The target is succinate dehydrogenase assembly factor 2 from Algiphilus.

Here is its sequence: MRRYTGRMTDTSIPRELRWRLRRGMKELDLVLTRWAEDCYAEASDESRQAFHALLDQEDPDLWSWLMGYRPPPPGVIADMIDDLRRYR

Here is our starting antibody Fv, numbered sequentially along each chain: VH: QVQLQQSGPRLVRPSQTLSLTCAISGDSIDSNFVLWSWIRQSPSRGLEWLGRTIYLLSPINEYAVSVKSRITVNPDTSRNQFTLQLNSVTPEDTALYYCARVGVDSFFSMNYYWGQGTLVTVSS VL: QSALTQPASVSGSPGQSITISCTGTSSDIGRYEWVTWYQQHPDKAPKVLLYYVDRRSSGVSSRFSGSKSGNTASLTISGLQAEDQADYHCSSVTSSGLEVFGGGTKLTVL

This is the structural model for those sequences.
């Protein structure tokens, strides 16, 4: 059961992160921004670090992993891709 | 098992709107990370991708440059279907039209399911 | 005009290996692994043979293999059989997210 921690505002994500979320591909912007707005503040340090590592990747790679065209690199990137694919 | 069933008229007059429907069974139009596409085939141009919709949190559409000014793809979650509308058709739009689903099964296995095809003739 | 270039036709005899090329640009085939090959028999919808350059779809014979070098992807059919006579198409995705197809190749089995 998901515990709601009362984090409901965008003030919980850093401004630098918000700039990095504007990548120019509509599908990526929607998926990444929604996860960041809803999950980033309550995520573990490990998950937040994995998310930043994901944002360092090129858009075509991100899309290929999210769509399942190619498996992501094992480890933190793969875990984050799995989280993003499950999140609605 | 995913199945795509197409419907729509087979004869359209020049300048009219071509309208086709693709009904989905065995999956949902709003399934995450699934592309719902329209593709046509003619002897002169071969296979030609027209556009697609993907339903993430909301529908996001992309269209081929060659038709972008005339095309609309509309998902319909209540009827579990998506439509193609192509305005101002000419005889050059005569083709066999397919809808298609592109998505991933478990273990990153891509699947491409096609509708049965609809031959549309644009003629006066 | 097709965005990807394929030979219009290829022929081979039973038992031979043949290769069909699909040439794009540095902004599609040359940049990404997004290459799909389709087999199409008369009056049927295309069927995916390979995706992601060299991964076979479920139920596709290991006689079908794929590769890519530079801006050109290749489909190789080994041990050619009469049932392989069909049209073969390739597709890729551009850096702007648009799907593009080749013009198709008619394979004749002699």
């Amino acid at each position: 059961m998901r515990r709601y921690t009362g984090r409901m505002t965008d003030t919980s994500i850093p401004r630098e992160l918000r700039w990095r979320l504007r990548r120019g591909m509509k599908e990526l912007d929607l998926v990444l921004t929604r996860w960041a707005e809803d999950c980033y503040a309550e995520a573990s340090d490990e998950s937040r670090q994995a998310f930043h590592a994901l944002l360092d990747q090129e858009d075509p790679d991100l899309w290929s992993w999210l769509m399942g065209y190619r498996p992501p690199p094992p480890g933190v990137i793969a875990d984050m891709i799995d989280d993003l694919r499950r999140y609605r | 098992q995913v199945q795509l069933q197409q419907s729509g008229p087979r004869l359209v007059r020049p300048s009219q709107t071509l309208s086709l429907t693709c009904a989905i069974s065995g999956d949902s139009i709003d399934s995450n990370f699934v592309l719902w596409s329209w593709i046509r085939q003619s002897p002169s141009r071969g296979l030609e991708w027209l556009g697609r919709t993907i339903y993430l949190l909301s529908p996001i559409n992309e269209y081929a440059v060659s038709v972008k000014s005339r095309i609309t793809v509309n998902p319909d979650t209540s009827r579990n279907q998506f439509t193609l509308q192509l305005n101002s058709v000419t005889p050059e739009d005569t083709a066999l039209y397919y809808c298609a689903r592109v998505g991933v099964d478990s273990f990153f296995s891509m699947n491409y399911y096609w509708g049965q095809g609809t031959l549309v003739t644009v003629s006066s | 005009q097709s965005a990807l270039t394929q030979p219009a036709s290829v022929s081979g005899s039973p038992g031979q290996s043949i290769t069909i090329s699909c040439t794009g640009t540095s902004s599609d085939i040359g940049r990404y692994e997004w290459v799909t090959w389709y087999q199409q028999h008369p009056d049927k919808a295309p069927k995916v043979l390979l995706y992601y350059v060299d991964r076979r779809s479920s139920g596709v014979s290991s006689r079908f293999s794929g590769s890519k070098s530079g801006n050109t992807a290749s489909l190789t059919i080994s041990g050619l059989q009469a049932e392989d006579q069909a049209d073969y198409h390739c597709s890729s995705v551009t850096s702007s997210g648009l799907e593009v197809f080749g013009g198709g190749t008619k394979l004749t089995v002699l």

Every structure and binding outcome we discuss is computed, not measured.

## Trial 1: Asn61Glu

We begin with heavy-chain Asn61Glu in CDR-H2, where the asparagine's backbone hydrogen-bonds to target Lys26. The swap is predicted to leave the antibody about as able to bind, so the starting design remains our template, the best design so far. Glutamate keeps the bond, probably because it needs no particular side chain.

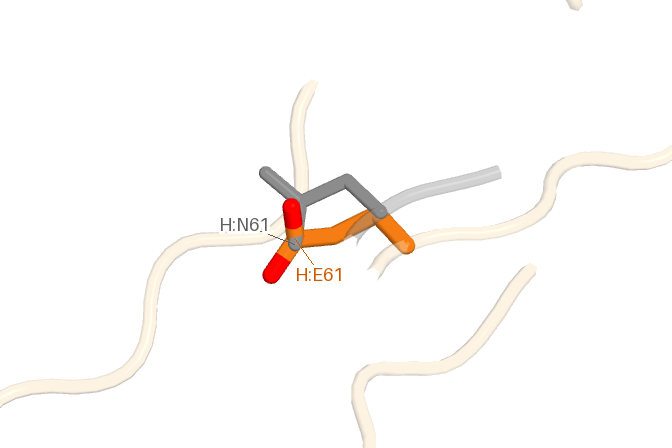
Heavy-chain Asn61Glu appears with the old side chain gray and the new one orange; target residues, blue elsewhere, are too distant to be drawn. Each close-up shows one of several predicted models, with close polar atoms joined by dashes; the text counts only contacts that most of the models share.

## Trial 2: Leu57Trp

Next comes heavy-chain Leu57Trp. This CDR-H2 leucine rests against target Leu30, Arg34 and Arg88. The swap is expected to raise affinity, and it joins the template. Tryptophan meets target Val31, Arg34, Tyr87 and Arg88. Its broad ring plausibly suits the tyrosine and the long arginine side chains, outweighing lost CDR-H1 hydrogen bonds.

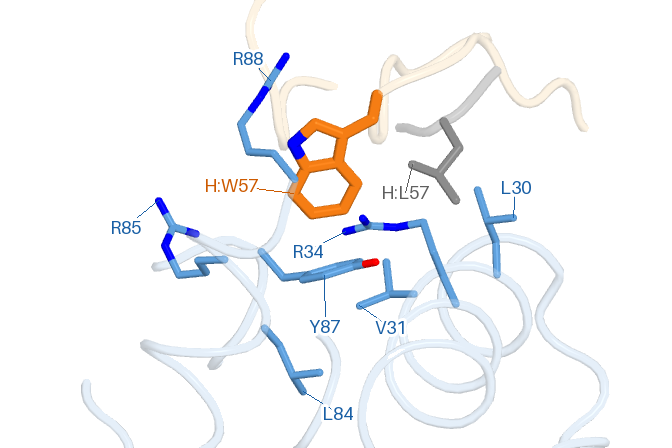
Heavy-chain Leu57Trp is shown with target Leu30, Val31, Arg34, Tyr87 and Arg88.

## Trial 3: Gly97His

Light-chain Gly97His replaces a CDR-L3 glycine that only grazes target Met25. Swapped into the template, it boosts predicted binding, and we carry it forward. Histidine settles against that methionine, probably covering surface that glycine cannot reach. The CDR-H1 hydrogen bonds also return.

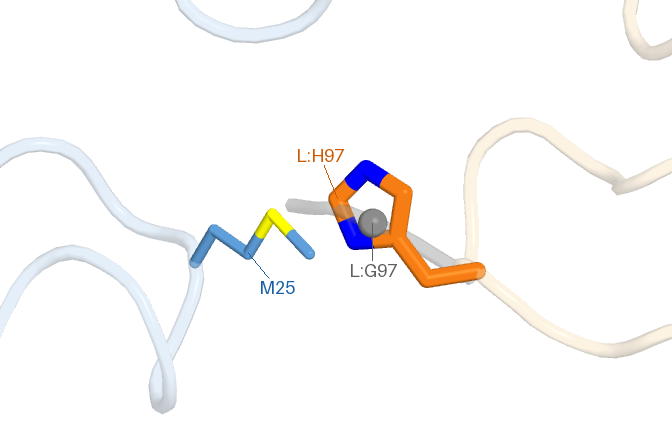
Light-chain Gly97His appears beside target Met25.

## Trial 4: Val104Ile

Heavy-chain Val104Ile enlarges a CDR-H3 residue touching target Gly68. The computed verdict is a roughly equivalent binder, so the template stands. Isoleucine also reaches target Met67 and Arg85, but those contacts apparently add little.

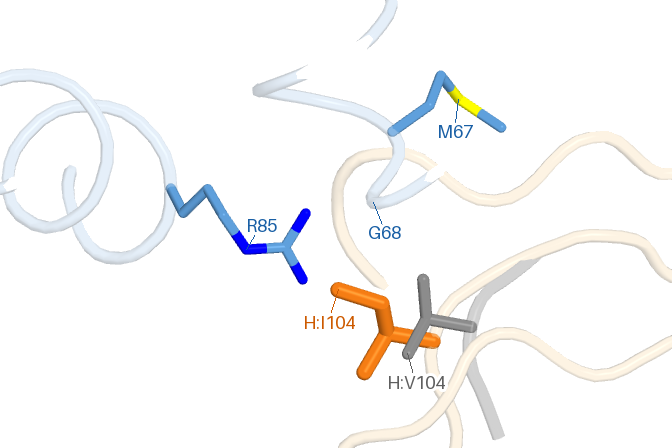
Heavy-chain Val104Ile is shown with target Met67, Gly68 and Arg85.

## Trial 5: Phe33Met

Now consider heavy-chain Phe33Met. This CDR-H1 ring nestles among target Val31, Trp63, Leu66, Met67 and Arg85. Carrying the swap, the antibody is predicted to attach far less firmly than the template. Methionine retains only target Met67, suggesting that a flexible chain cannot fill the ring's place.

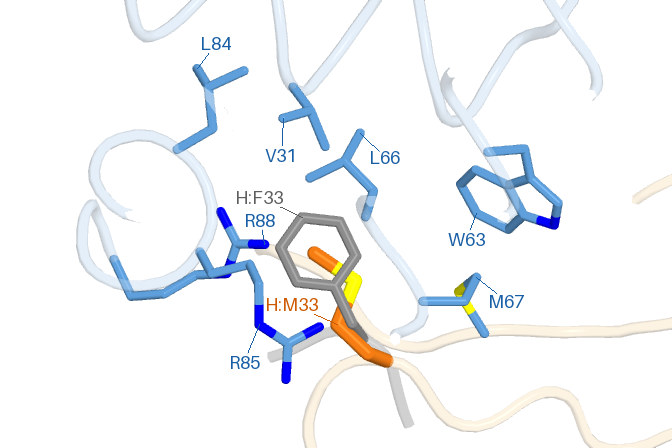
Heavy-chain Phe33Met appears among target Val31, Trp63, Leu66, Met67 and Arg85.

## Trial 6: Trp57Pro

Heavy-chain Trp57Pro replaces the tryptophan now lying against target Leu30, Arg34, Tyr87 and Arg88. Next to the template, this variant is modelled to bind worse. Proline keeps only target Arg34, and the antibody shifts on the target. Lost surface is a likely cause, perhaps with backbone strain.

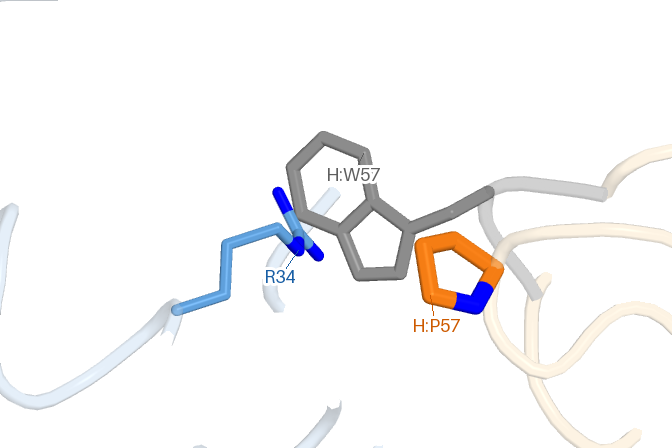
Heavy-chain Trp57Pro appears by target Arg34, with the old binder overlaid on the new pose.

## Trial 7: Leu35Ile

Heavy-chain Leu35Ile moves a branch in a CDR-H1 side chain touching target Met67. We expect it to leave the antibody less able to bind than the template. Isoleucine still meets the methionine, but heavy-chain Asp30 and Asn32 lose hydrogen bonds to target Arg88 and Arg85, respectively. Branching nearer the backbone may disturb the loop.

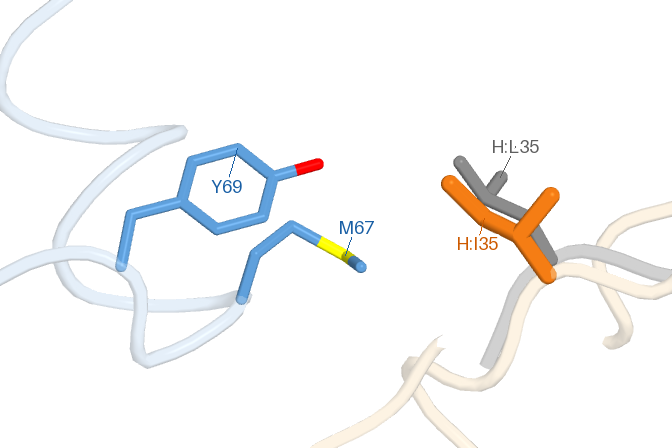
Heavy-chain Leu35Ile is shown with target Met67 and Tyr69.

## Trial 8: Ile60Arg

Heavy-chain Ile60Arg puts a charge in CDR-H2, where isoleucine lies along target Lys26, Glu27 and Leu30. The swap is expected to lower affinity, so isoleucine stays. Of those partners, arginine keeps only Leu30, and it approaches target Arg34, which probably repels it. The neighbouring backbone bond to target Lys26 also disappears.

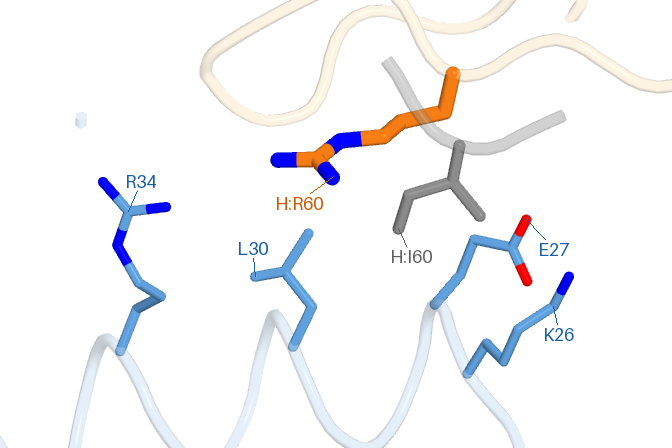
Heavy-chain Ile60Arg appears with target Lys26, Glu27, Leu30 and Arg34.

## Trial 9: Trp34Ser

Light-chain Trp34Ser takes us to CDR-L1, where tryptophan contacts target Pro60, Trp63 and Tyr69 and hydrogen-bonds to target Ser64. Placed in the template, the swap severely impairs predicted binding. Serine makes no lasting contact, presumably because it is too short to span the gap.

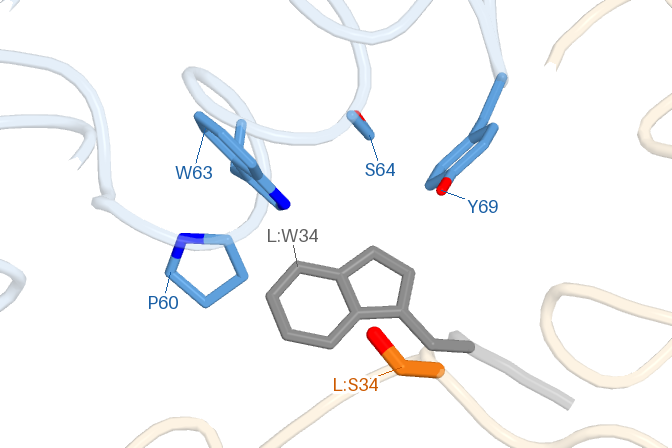
Light-chain Trp34Ser is shown with target Pro60, Trp63, Ser64 and Tyr69.

## Trial 10: Trp57Gly

Heavy-chain Trp57Gly revisits the ring beside target Leu30, Arg34, Tyr87 and Arg88. The computed verdict is an impaired binder, and tryptophan stays. Glycine merely brushes target Arg34. Since flexible glycine and rigid proline both fall short, the missing ring is the likelier shared cause.

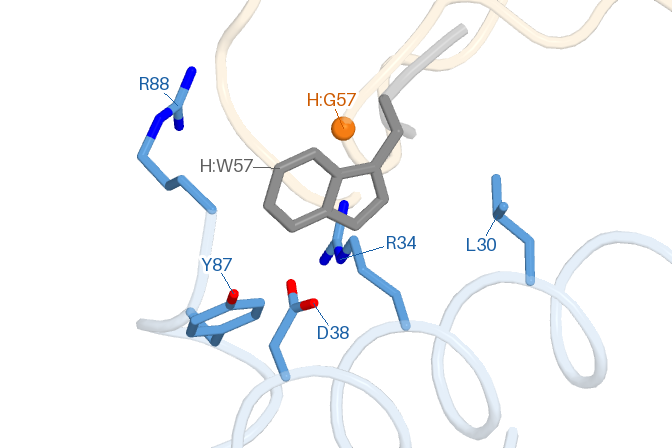
Heavy-chain Trp57Gly appears with target Leu30, Arg34, Tyr87 and Arg88.

## Trial 11: Leu56Ile

Next door, heavy-chain Leu56Ile alters a residue touching target Glu27 and Val31. With this swap, the antibody is predicted to attach less firmly than the template. Isoleucine keeps those partners and adds target Leu30, so the contacts do not explain the result.

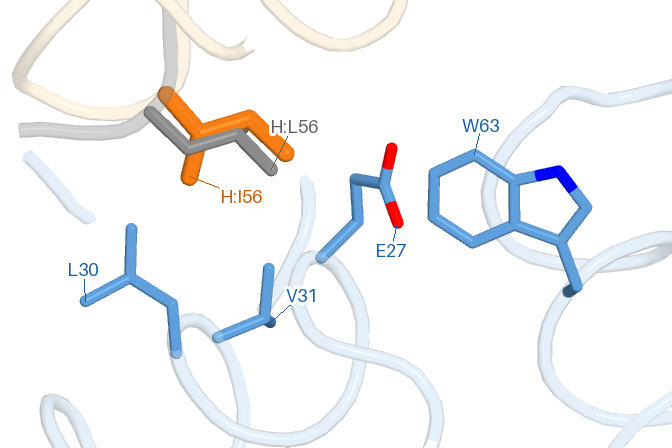
Heavy-chain Leu56Ile is shown with target Glu27, Leu30, Val31 and Trp63.

## Trial 12: Met110Trp

Heavy-chain Met110Trp changes a CDR-H3 methionine leaning on target Tyr69. Beside the template, the variant is modelled to bind about equally well, and we keep methionine. Tryptophan finds only the same tyrosine, so its extra bulk seems to go unused.

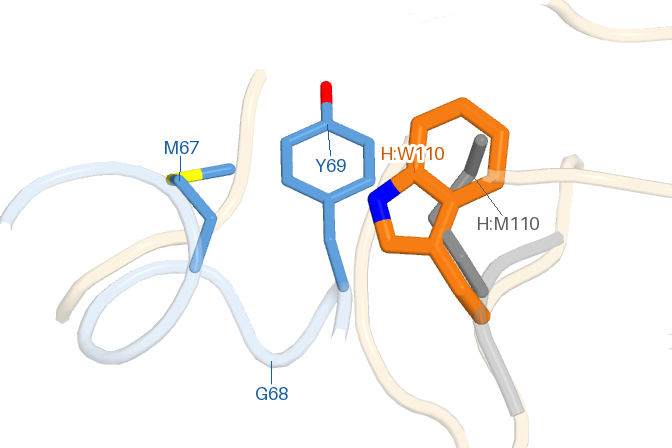
Heavy-chain Met110Trp appears with target Met67, Gly68 and Tyr69.

## Trial 13: Phe33Ile

Heavy-chain Phe33Ile returns to the ring among target Val31, Trp63, Leu66, Met67 and Arg85. It is predicted to leave the antibody far less able to bind than the template. Isoleucine keeps all those partners except Val31, but probably fits them less closely than a flat ring does.

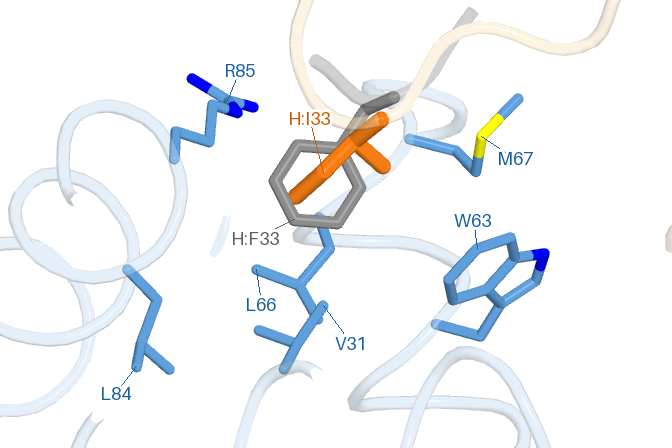
Heavy-chain Phe33Ile is shown among target Val31, Trp63, Leu66, Met67 and Arg85.

## Trial 14: Trp34Thr

Light-chain Trp34Thr replaces the tryptophan engaging target Pro60, Trp63, Ser64 and Tyr69. The swap is expected to lower affinity, and the template stands. Threonine, like serine, has no stable contact and seems too small. Its milder penalty might reflect neighbouring contacts with target Trp63 and Tyr69 surviving this time.

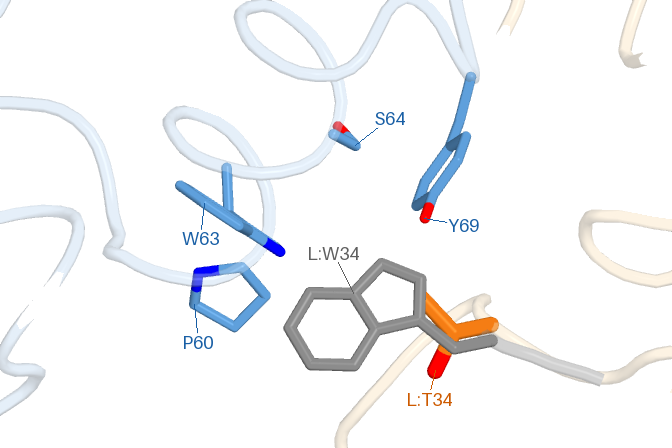
Light-chain Trp34Thr appears with target Pro60, Trp63, Ser64 and Tyr69.

## Trial 15: Ser31Tyr

Heavy-chain Ser31Tyr enlarges a CDR-H1 serine that just skims target Arg88. Introduced into the template, it hardly alters predicted binding, so serine stays. Tyrosine lies against target Tyr87 and Arg88 and hydrogen-bonds to the target backbone at Leu84 and Tyr87. However, heavy-chain Asp30 and Asn32 give up hydrogen bonds, so gains and losses may cancel.

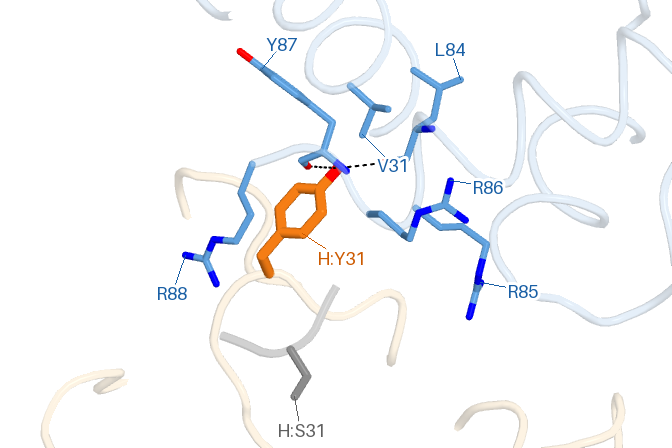
Heavy-chain Ser31Tyr is shown with target Leu84, Arg85, Tyr87 and Arg88.

## Trial 16: Tyr51Ala

Light-chain Tyr51Ala changes a framework tyrosine resting against target Tyr69. The computed verdict is a greatly impaired binder relative to the template. Alanine holds no consistent contact, and heavy-chain Phe33 loses touch with target Trp63. The pairing of tyrosines probably helps seat the antibody.

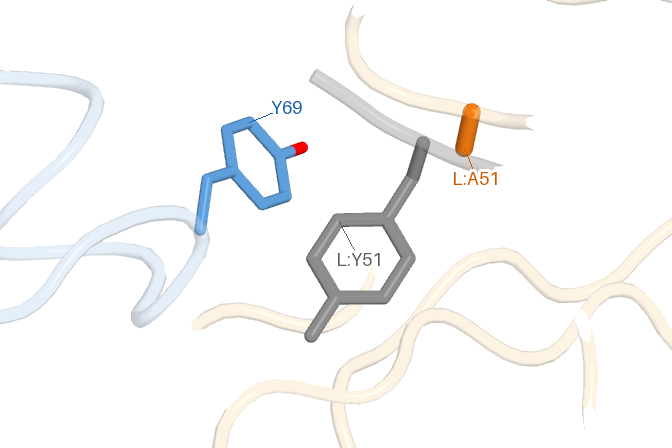
Light-chain Tyr51Ala appears beside target Tyr69.

## Trial 17: Phe33Leu

Heavy-chain Phe33Leu offers another hydrophobic side chain where phenylalanine meets target Val31, Trp63, Leu66, Met67 and Arg85. Next to the template, this variant is predicted to bind far worse. Leucine loses target Val31 and Trp63, again suggesting that the ring's size and shape matter beyond being hydrophobic.

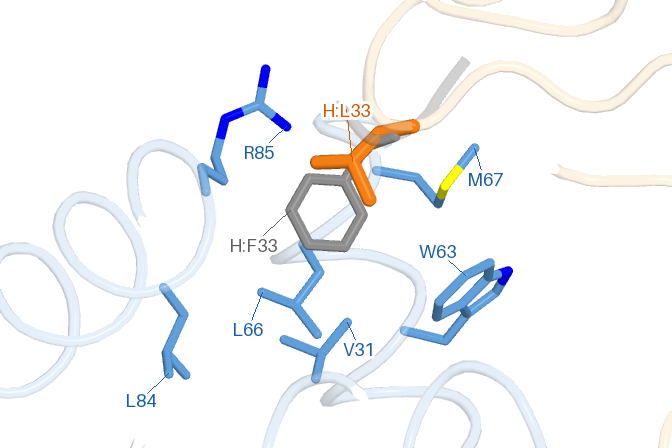
Heavy-chain Phe33Leu is shown among target Val31, Trp63, Leu66, Met67 and Arg85.

## What the predictions favor

Our best design combines heavy-chain Leu57Trp with light-chain Gly97His. It is predicted to bind far better than the start, though confidence in its modelled interface is moderate.

Here is its sequence: VH: QVQLQQSGPRLVRPSQTLSLTCAISGDSIDSNFVLWSWIRQSPSRGLEWLGRTIYLWSPINEYAVSVKSRITVNPDTSRNQFTLQLNSVTPEDTALYYCARVGVDSFFSMNYYWGQGTLVTVSS VL: QSALTQPASVSGSPGQSITISCTGTSSDIGRYEWVTWYQQHPDKAPKVLLYYVDRRSSGVSSRFSGSKSGNTASLTISGLQAEDQADYHCSSVTSSHLEVFGGGTKLTVL

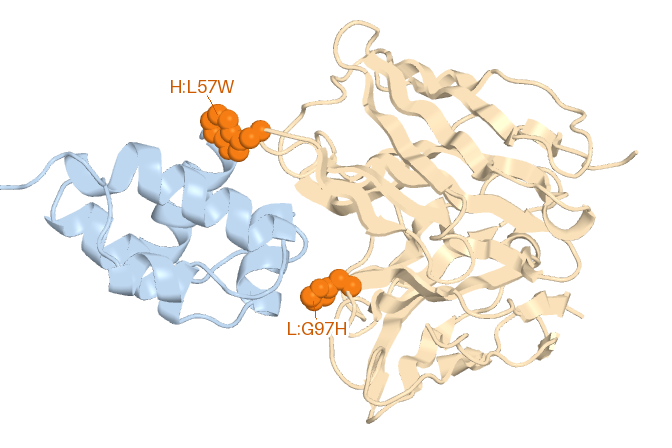
The whole final complex shows the target in pale blue, the antibody in pale orange and the changed side chains as orange spheres.

So what does this target want? The predictions favor aromatic rings above all. Heavy-chain Phe33 fills the patch around target Val31, Trp63 and Met67, while heavy-chain Trp57 covers target Arg34, Tyr87 and Arg88. Light-chain Trp34 and Tyr51 both engage target Tyr69, and light-chain His97 extends the interface to target Met25.

Around those rings, the models prefer leucine to isoleucine at heavy-chain positions 35 and 56, and isoleucine to arginine at heavy-chain position 60. Heavy-chain Arg52 and Glu62 form salt bridges with target Glu27 and Lys26, respectively, though no trial tests their worth. Heavy-chain positions 31, 61, 104 and 110 tolerate the swaps tried without clear benefit.

The predictions argue against shrinking the key rings, trading them for non-aromatic side chains, or placing positive charge at heavy-chain position 60, near target Arg34. They favor side chains shaped to their site, and extra contacts alone do not ensure better predicted binding.